Designing a nanobody against a DUF2283 protein

The target was a bacterial DUF2283 domain-containing protein, possibly one domain of it: MKISYDPKIDAMYICFKSGKYDRTKKITDDILVDVTKKGDVLGLEILDAKKQFGDIKQAKIEFSPKPSYQSA

The starting nanobody, numbered sequentially along its chain: QVQLVESGGGLVQAGGSLRLSCAASGYTLDDFLVGWFRQAPGKEREGVAAMLVSGDLPLYADSVKGRFTISRDKGKNTVYLQMDSLKPEDTATYYCAALRIGPSPGDYEQWGQGTQVTVSS

Predicted complex (target, then binder):
Amino acid sequence: MKISYDPKIDAMYICFKSGKYDRTKKITDDILVDVTKKGDVLGLEILDAKKQFGDIKQAKIEFSPKPSYQSA
Amino acid sequence: QVQLVESGGGLVQAGGSLRLSCAASGYTLDDFLVGWFRQAPGKEREGVAAMLVSGDLPLYADSVKGRFTISRDKGKNTVYLQMDSLKPEDTATYYCAALRIGPSPGDYEQWGQGTQVTVSS
Repeated sequence: MKISYDPKIDAMYICFKSGKYDRTKKITDDILVDVTKKGDVLGLEILDAKKQFGDIKQAKIEFSPKPSYQSA
Repeated sequence: QVQLVESGGGLVQAGGSLRLSCAASGYTLDDFLVGWFRQAPGKEREGVAAMLVSGDLPLYADSVKGRFTISRDKGKNTVYLQMDSLKPEDTATYYCAALRIGPSPGDYEQWGQGTQVTVSS
């Protein structure tokens, strides 16, 4: 699981796995899910991420079981 | 297979509260992104909240943020939607849905049957 944030557009992406992107499903206008043709979830797009989370800092990324930065 | 059962709907006056439950059987909800959706008569179905269950990460639509709280109960494999400060505009059938993100076998998408929420003025 990889999390990235683009501050230029205030968008967060949570990547669960790699695969061939087919389409994006909308949960809300700002919460989107990228799926394969079969419906396998590739990632979660969160637009206007500051509305959801406030200030986005590395310490708020806590759902990775073993964050790579800790093992390095 | 994940099977989802919603409960907790009903009739409430404006300003009141309800708590919806989405109970899962089969595989753990930790392998899923769980969403609450609603549909009022004459309107399109819309998402109101979601949770990445494995990370305990709640997400909300703007229209409900600050009034609704999505949460989970690890012991009961259940996701909740606490709805406070309810408005007549919140009147709808509420559905729980789960999208598979983890290794659990079965269908990628599951939906509950829905529970009615009616908010009187």

All structures and every rise or fall in binding were computed, and none was checked by experiment.

The first mutant combined L33F in the binder's CDR1 with E109P in CDR3. Leu33 had rested against the target's Leu44, and Glu109 had formed a salt bridge with the target's Lys25. Predicted affinity fell sharply, and no reliable binding position emerged. Proline cannot keep that salt bridge, and phenylalanine may have crowded Leu44.

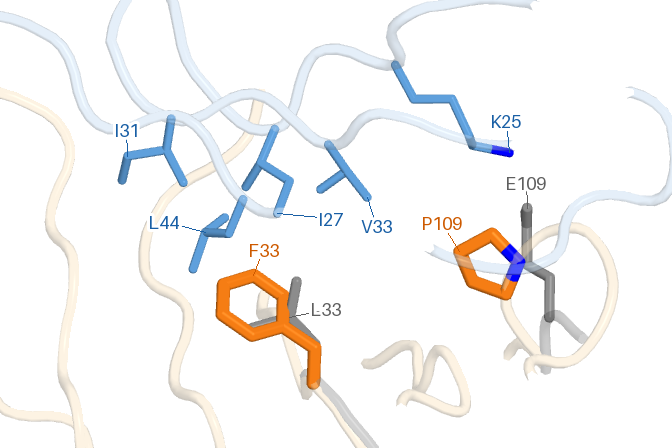
L33F and E109P near target Lys25, Ile27 and Leu44, with old side chains gray, new ones orange and target residues blue. Here and below, any dashes link polar atoms that lie close in one sampled model; only those that persist from model to model count as bonds in the text.

L57Y and L59F came next, both in CDR2. The binder's Leu57 had touched target Phe53, while Leu59 lay among target Ile31, Ile46, Gln52 and Phe53. The mutant badly underperformed the start in silico and could not be placed with confidence. Rigid rings may fit poorly where leucines had nestled.

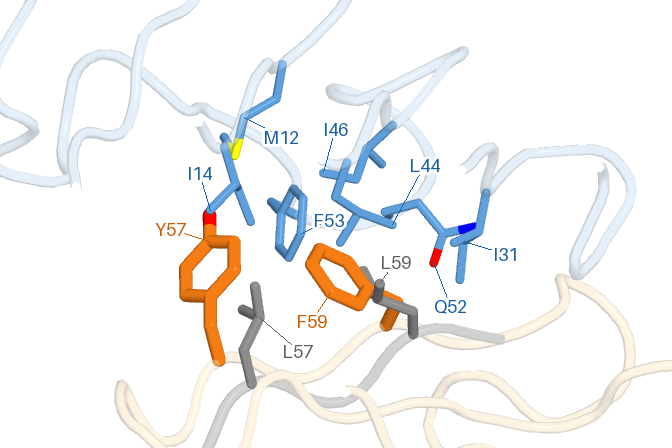
L57Y and L59F with target Ile31, Ile46, Gln52 and Phe53.

Another CDR2 mutant paired L52W with L57F. Leu52 had packed against the target's Ile14, Phe16 and Phe63, and Leu57 against its Phe53. Predicted affinity dropped steeply, leaving no trustworthy model of the complex. Both edits preserved hydrophobicity, so excess bulk was a plausible cause.

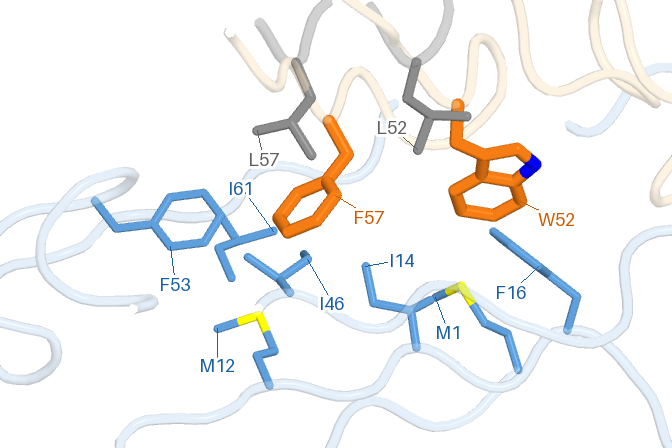
L52W and L57F with target Ile14, Phe16 and Phe53.

L33R and I101G replaced the leucine on target Leu44 and a CDR3 isoleucine on target Phe16 and Val41. This mutant underperformed by a wide margin in silico, with its placement unresolved. Arginine brought charge to a nonpolar contact and glycine removed a side chain; either could have been costly.

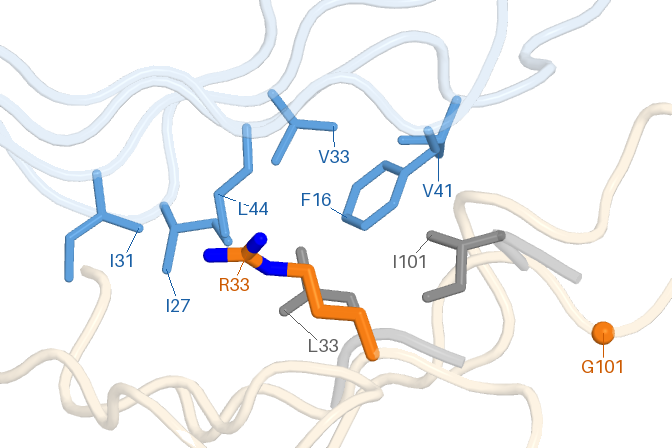
L33R and I101G with target Phe16, Val41 and Leu44.

With L57M and L59Y, the edits returned to the leucines flanking target Phe53. A large fall in predicted affinity followed, without a dependable pose. Methionine is a mild substitute, which cast suspicion on the bulkier tyrosine, although neither was tested alone.

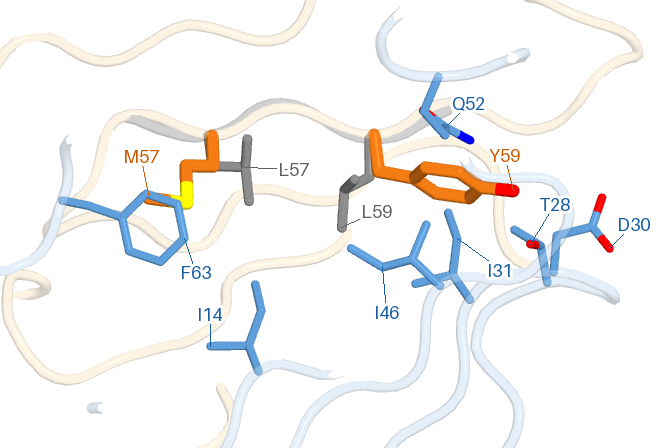
L57M and L59Y with target Ile31, Ile46 and Gln52.

L52N and I101E changed the binder residues that shared target Phe16. The mutant fell far short of the start in silico, and its position was uncertain. Burying an amide or a carboxylate on a greasy surface would sacrifice hydrogen bonds to water with little in return.

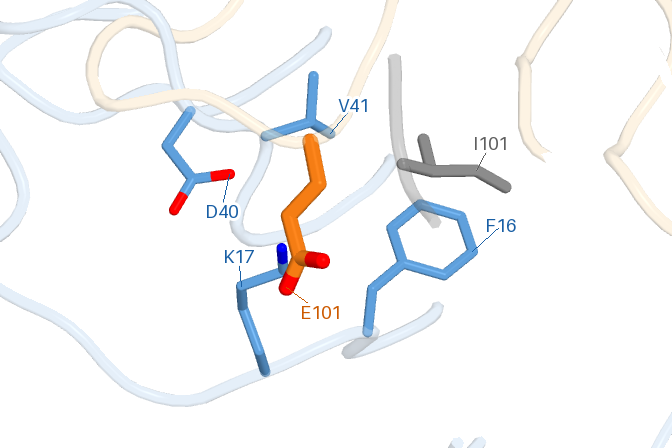
I101E with target Phe16, Lys17, Asp40 and Val41.

The next mutant carried G55L in CDR2 and R100W in CDR3. Gly55 had only grazed target Phe63, and Arg100 target Val41. Predicted affinity rose, and this became the running best. Leu55 packed against target Met1, while Trp100 merely brushed target Lys17 and Val41. Elsewhere in CDR3, Gly102 and Ser104 gained backbone hydrogen bonds to target Lys17, and Gly106 gained one to target Asp40, while Tyr108 lost its packing on target Lys38, Gly39 and Asp40. The benefit could have come from the added nonpolar contact, the resettled loop or both.

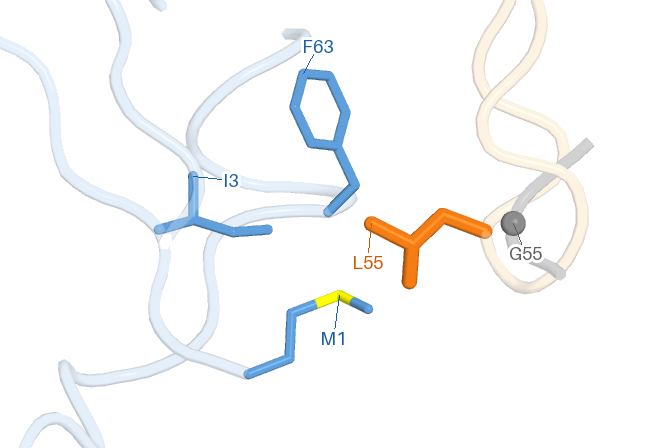
G55L with target Met1, Ile3 and Phe63.

On that background, L59S and L99F altered the leucine in the target's Ile31 and Ile46 patch and a CDR3 leucine on target Val33 and Val41. The mutant greatly underperformed the running best in silico. The binder shifted: Ser59 hydrogen-bonded to target Thr28 and retained only Ile31 of its packing partners, and Phe99 met target Ile27. Binder Gly47 lost its backbone bond to Ile27, and Leu52 left target Ile14 and Phe16. The new contacts apparently could not repay these losses.

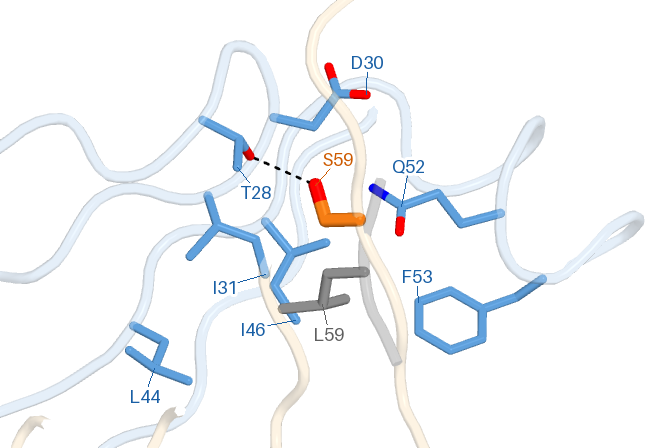
L59S with target Thr28, Ile31, Ile46 and Phe53.

L33G and L59F replaced the leucines lying on target Leu44 and beside target Ile46. Predicted affinity fell heavily, and no convincing complex was found. Glycine may have left a gap at one site while phenylalanine overfilled the other.

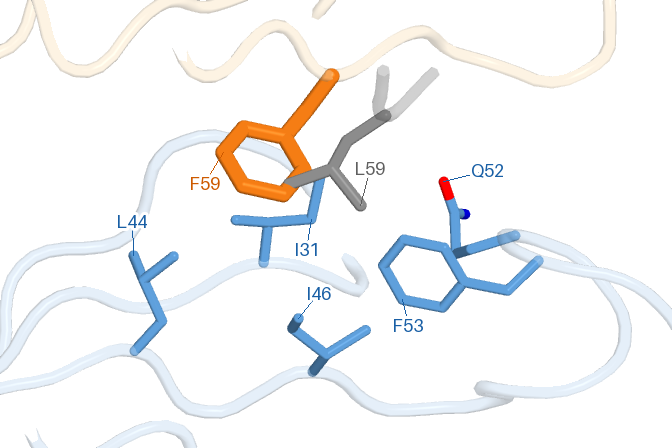
L59F with target Ile31, Leu44, Ile46 and Phe53.

I101V and S104Q both lay in CDR3, where Ile101 had touched target Phe16 and Val41 and Ser104 had a backbone hydrogen bond to target Lys17. The mutant outperformed the running best in silico and took its place, keeping G55L and R100W. Val101 and Gln104 made the same contacts as their predecessors, so the contacts did not explain the gain.

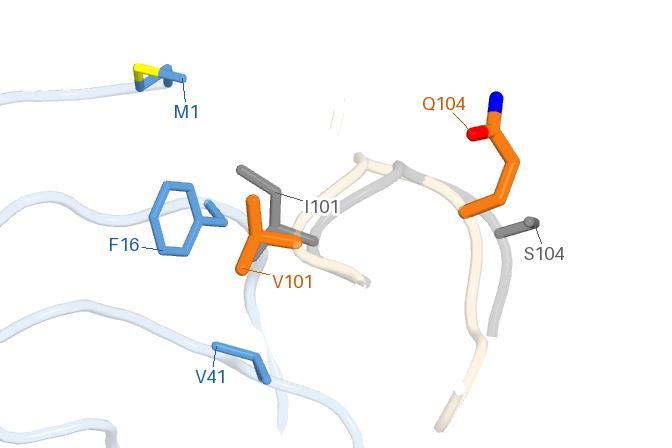
I101V and S104Q with target Met1, Phe16 and Val41.

L59N and V101L then changed the leucine against target Ile31 and Ile46 and the new valine on target Phe16 and Val41. Predicted affinity was far lower, with no credible pose. Asparagine is near leucine in size but polar, a likely mismatch here. Leucine at 101 also lacked the branch next to the backbone that valine and isoleucine share.

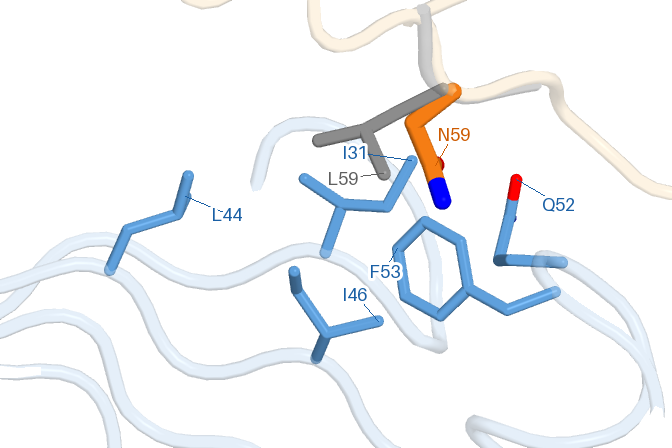
L59N with target Ile31, Ile46, Gln52 and Phe53.

P58V and G102I edited a CDR2 proline that barely reached target Gln52 and Phe53 and a CDR3 glycine whose backbone bonded to target Lys17. In silico the mutant underperformed severely and had no well-defined placement. Proline restricts a backbone and glycine permits unusual turns, so loop shape may have suffered.

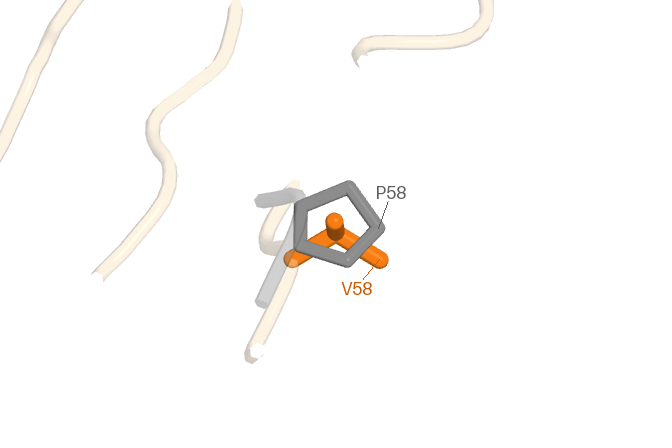
P58V, with no target residue near enough to be drawn.

L33M and L57I made conservative changes to the binder's contacts with target Leu44 and Phe53. Predicted affinity fell. Met33 kept Leu44 and also reached target Ile27, and Ile57 still touched Phe53. No partner was lost at either site, so the cause was unclear; an additional contact did not guarantee a better fit.

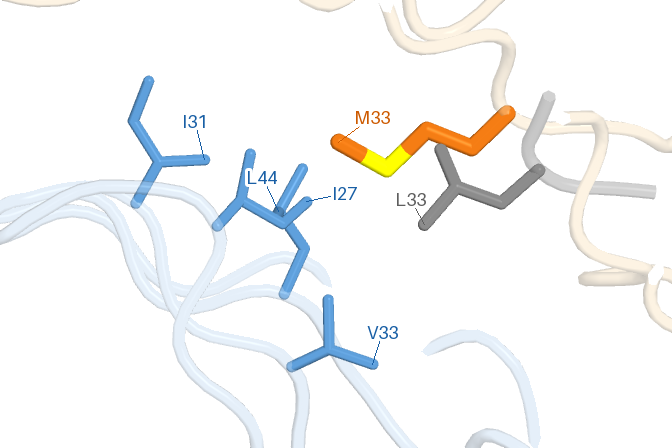
L33M with target Ile27, Ile31, Val33 and Leu44.

L99P and Q104R altered CDR3, where Leu99 now packed on target Val41 and Gln104 had its backbone bond to target Lys17. The mutant underperformed markedly in silico. In a shifted pose, Pro99 made a backbone hydrogen bond to target Lys25, and Arg104 only skimmed target Lys38. Despite new contacts elsewhere, binder Val101 left target Phe16, and Gly102 and Gly106 lost their bonds to target Lys17 and Asp40. The loop's displacement probably accounted for much of the decline.

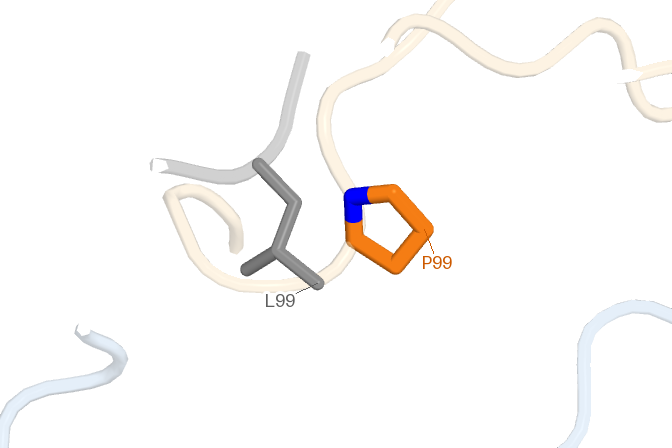
L99P, with the earlier binder overlaid and no target residue close enough to show.

L59N was also paired with E109W, replacing the leucine beside target Ile46 and the glutamate bridged to target Lys25. Predicted affinity plunged, and the model could not settle on a pose. This mutant gave up both a nonpolar anchor and a charge pair, and their costs could not be separated.

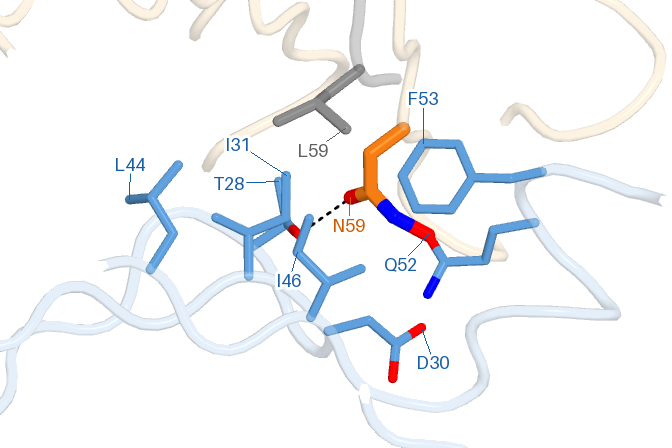
L59N with target Thr28, Ile31, Ile46 and Phe53.

L52F and P58S changed the CDR2 leucine on target Ile14 and Phe16 and the proline at the edge of target Gln52 and Phe53. The mutant underperformed the running best in silico. Phe52 kept Phe16 but traded Ile14 for target Met1, while Ser58 remained peripheral. The ring may have fitted less snugly, or serine may have loosened the loop.

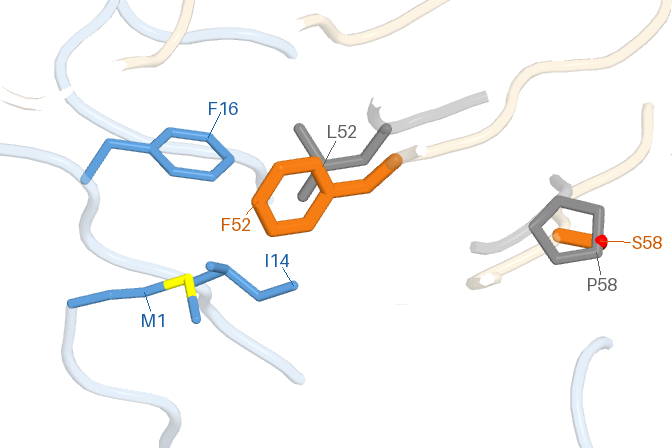
L52F and P58S with target Met1, Ile14 and Phe16.

L55Y and P103W replaced the leucine on target Met1 and a CDR3 proline lightly touching target Phe16 and Lys17. Predicted affinity fell a long way. Tyr55 kept Met1 and added target Pro65 and Pro67, but Trp103 stayed at the margin, and binder Leu33 lost target Leu44. The larger rings may have nudged the binder off a more valuable contact.

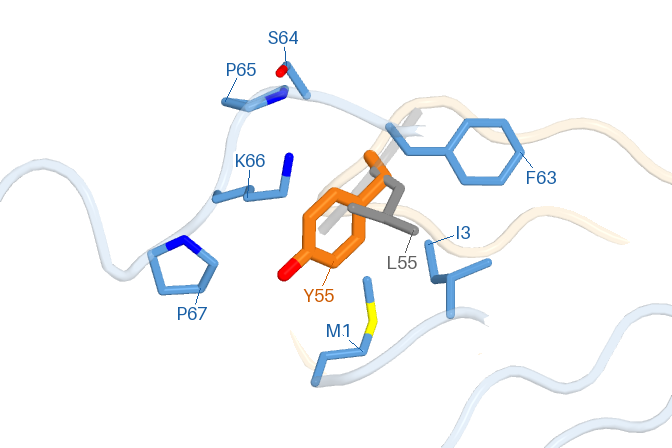
L55Y with target Met1, Phe63, Pro65 and Pro67.

The overall best carried G55L, R100W, I101V and S104Q. It far outperformed the start in silico, although its modelled interface was only moderately confident.

Its sequence was: QVQLVESGGGLVQAGGSLRLSCAASGYTLDDFLVGWFRQAPGKEREGVAAMLVSLDLPLYADSVKGRFTISRDKGKNTVYLQMDSLKPEDTATYYCAALWVGPQPGDYEQWGQGTQVTVSS

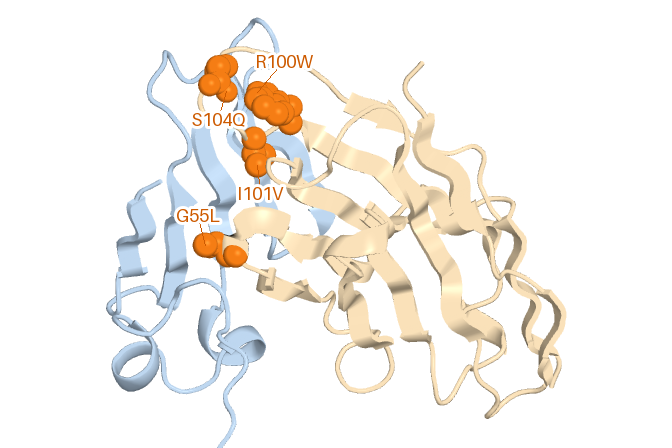
The final complex, with the target pale blue, the binder pale orange and side chains changed from the start as orange spheres.

The predictions favored moderately sized aliphatic side chains on this target's hydrophobic surface: binder Leu33 on Leu44, Leu52 on Ile14 and Phe16, Leu55 on Met1, Leu57 on Phe53, Leu59 among Ile31, Ile46, Gln52 and Phe53, Leu99 on Val41, and Val101 on Phe16 and Val41. They also favored keeping Glu109 opposite target Lys25 and a CDR3 shape that allowed backbone hydrogen bonds to target Lys17 and Asp40. The unedited framework contributed Phe37 and Gly47 at target Ile27, Tyr60 at target Gln52, and a salt bridge from Asp62 to target Lys51.

The changes to avoid, on these predictions, were aromatic, polar or glycine replacements at the aliphatic anchors, and edits to binder Pro58, Gly102 and Pro103. Leu59 was especially consistent, since every mutant that replaced it fared far worse. Because all edits came in pairs, these preferences remained inferences about individual positions.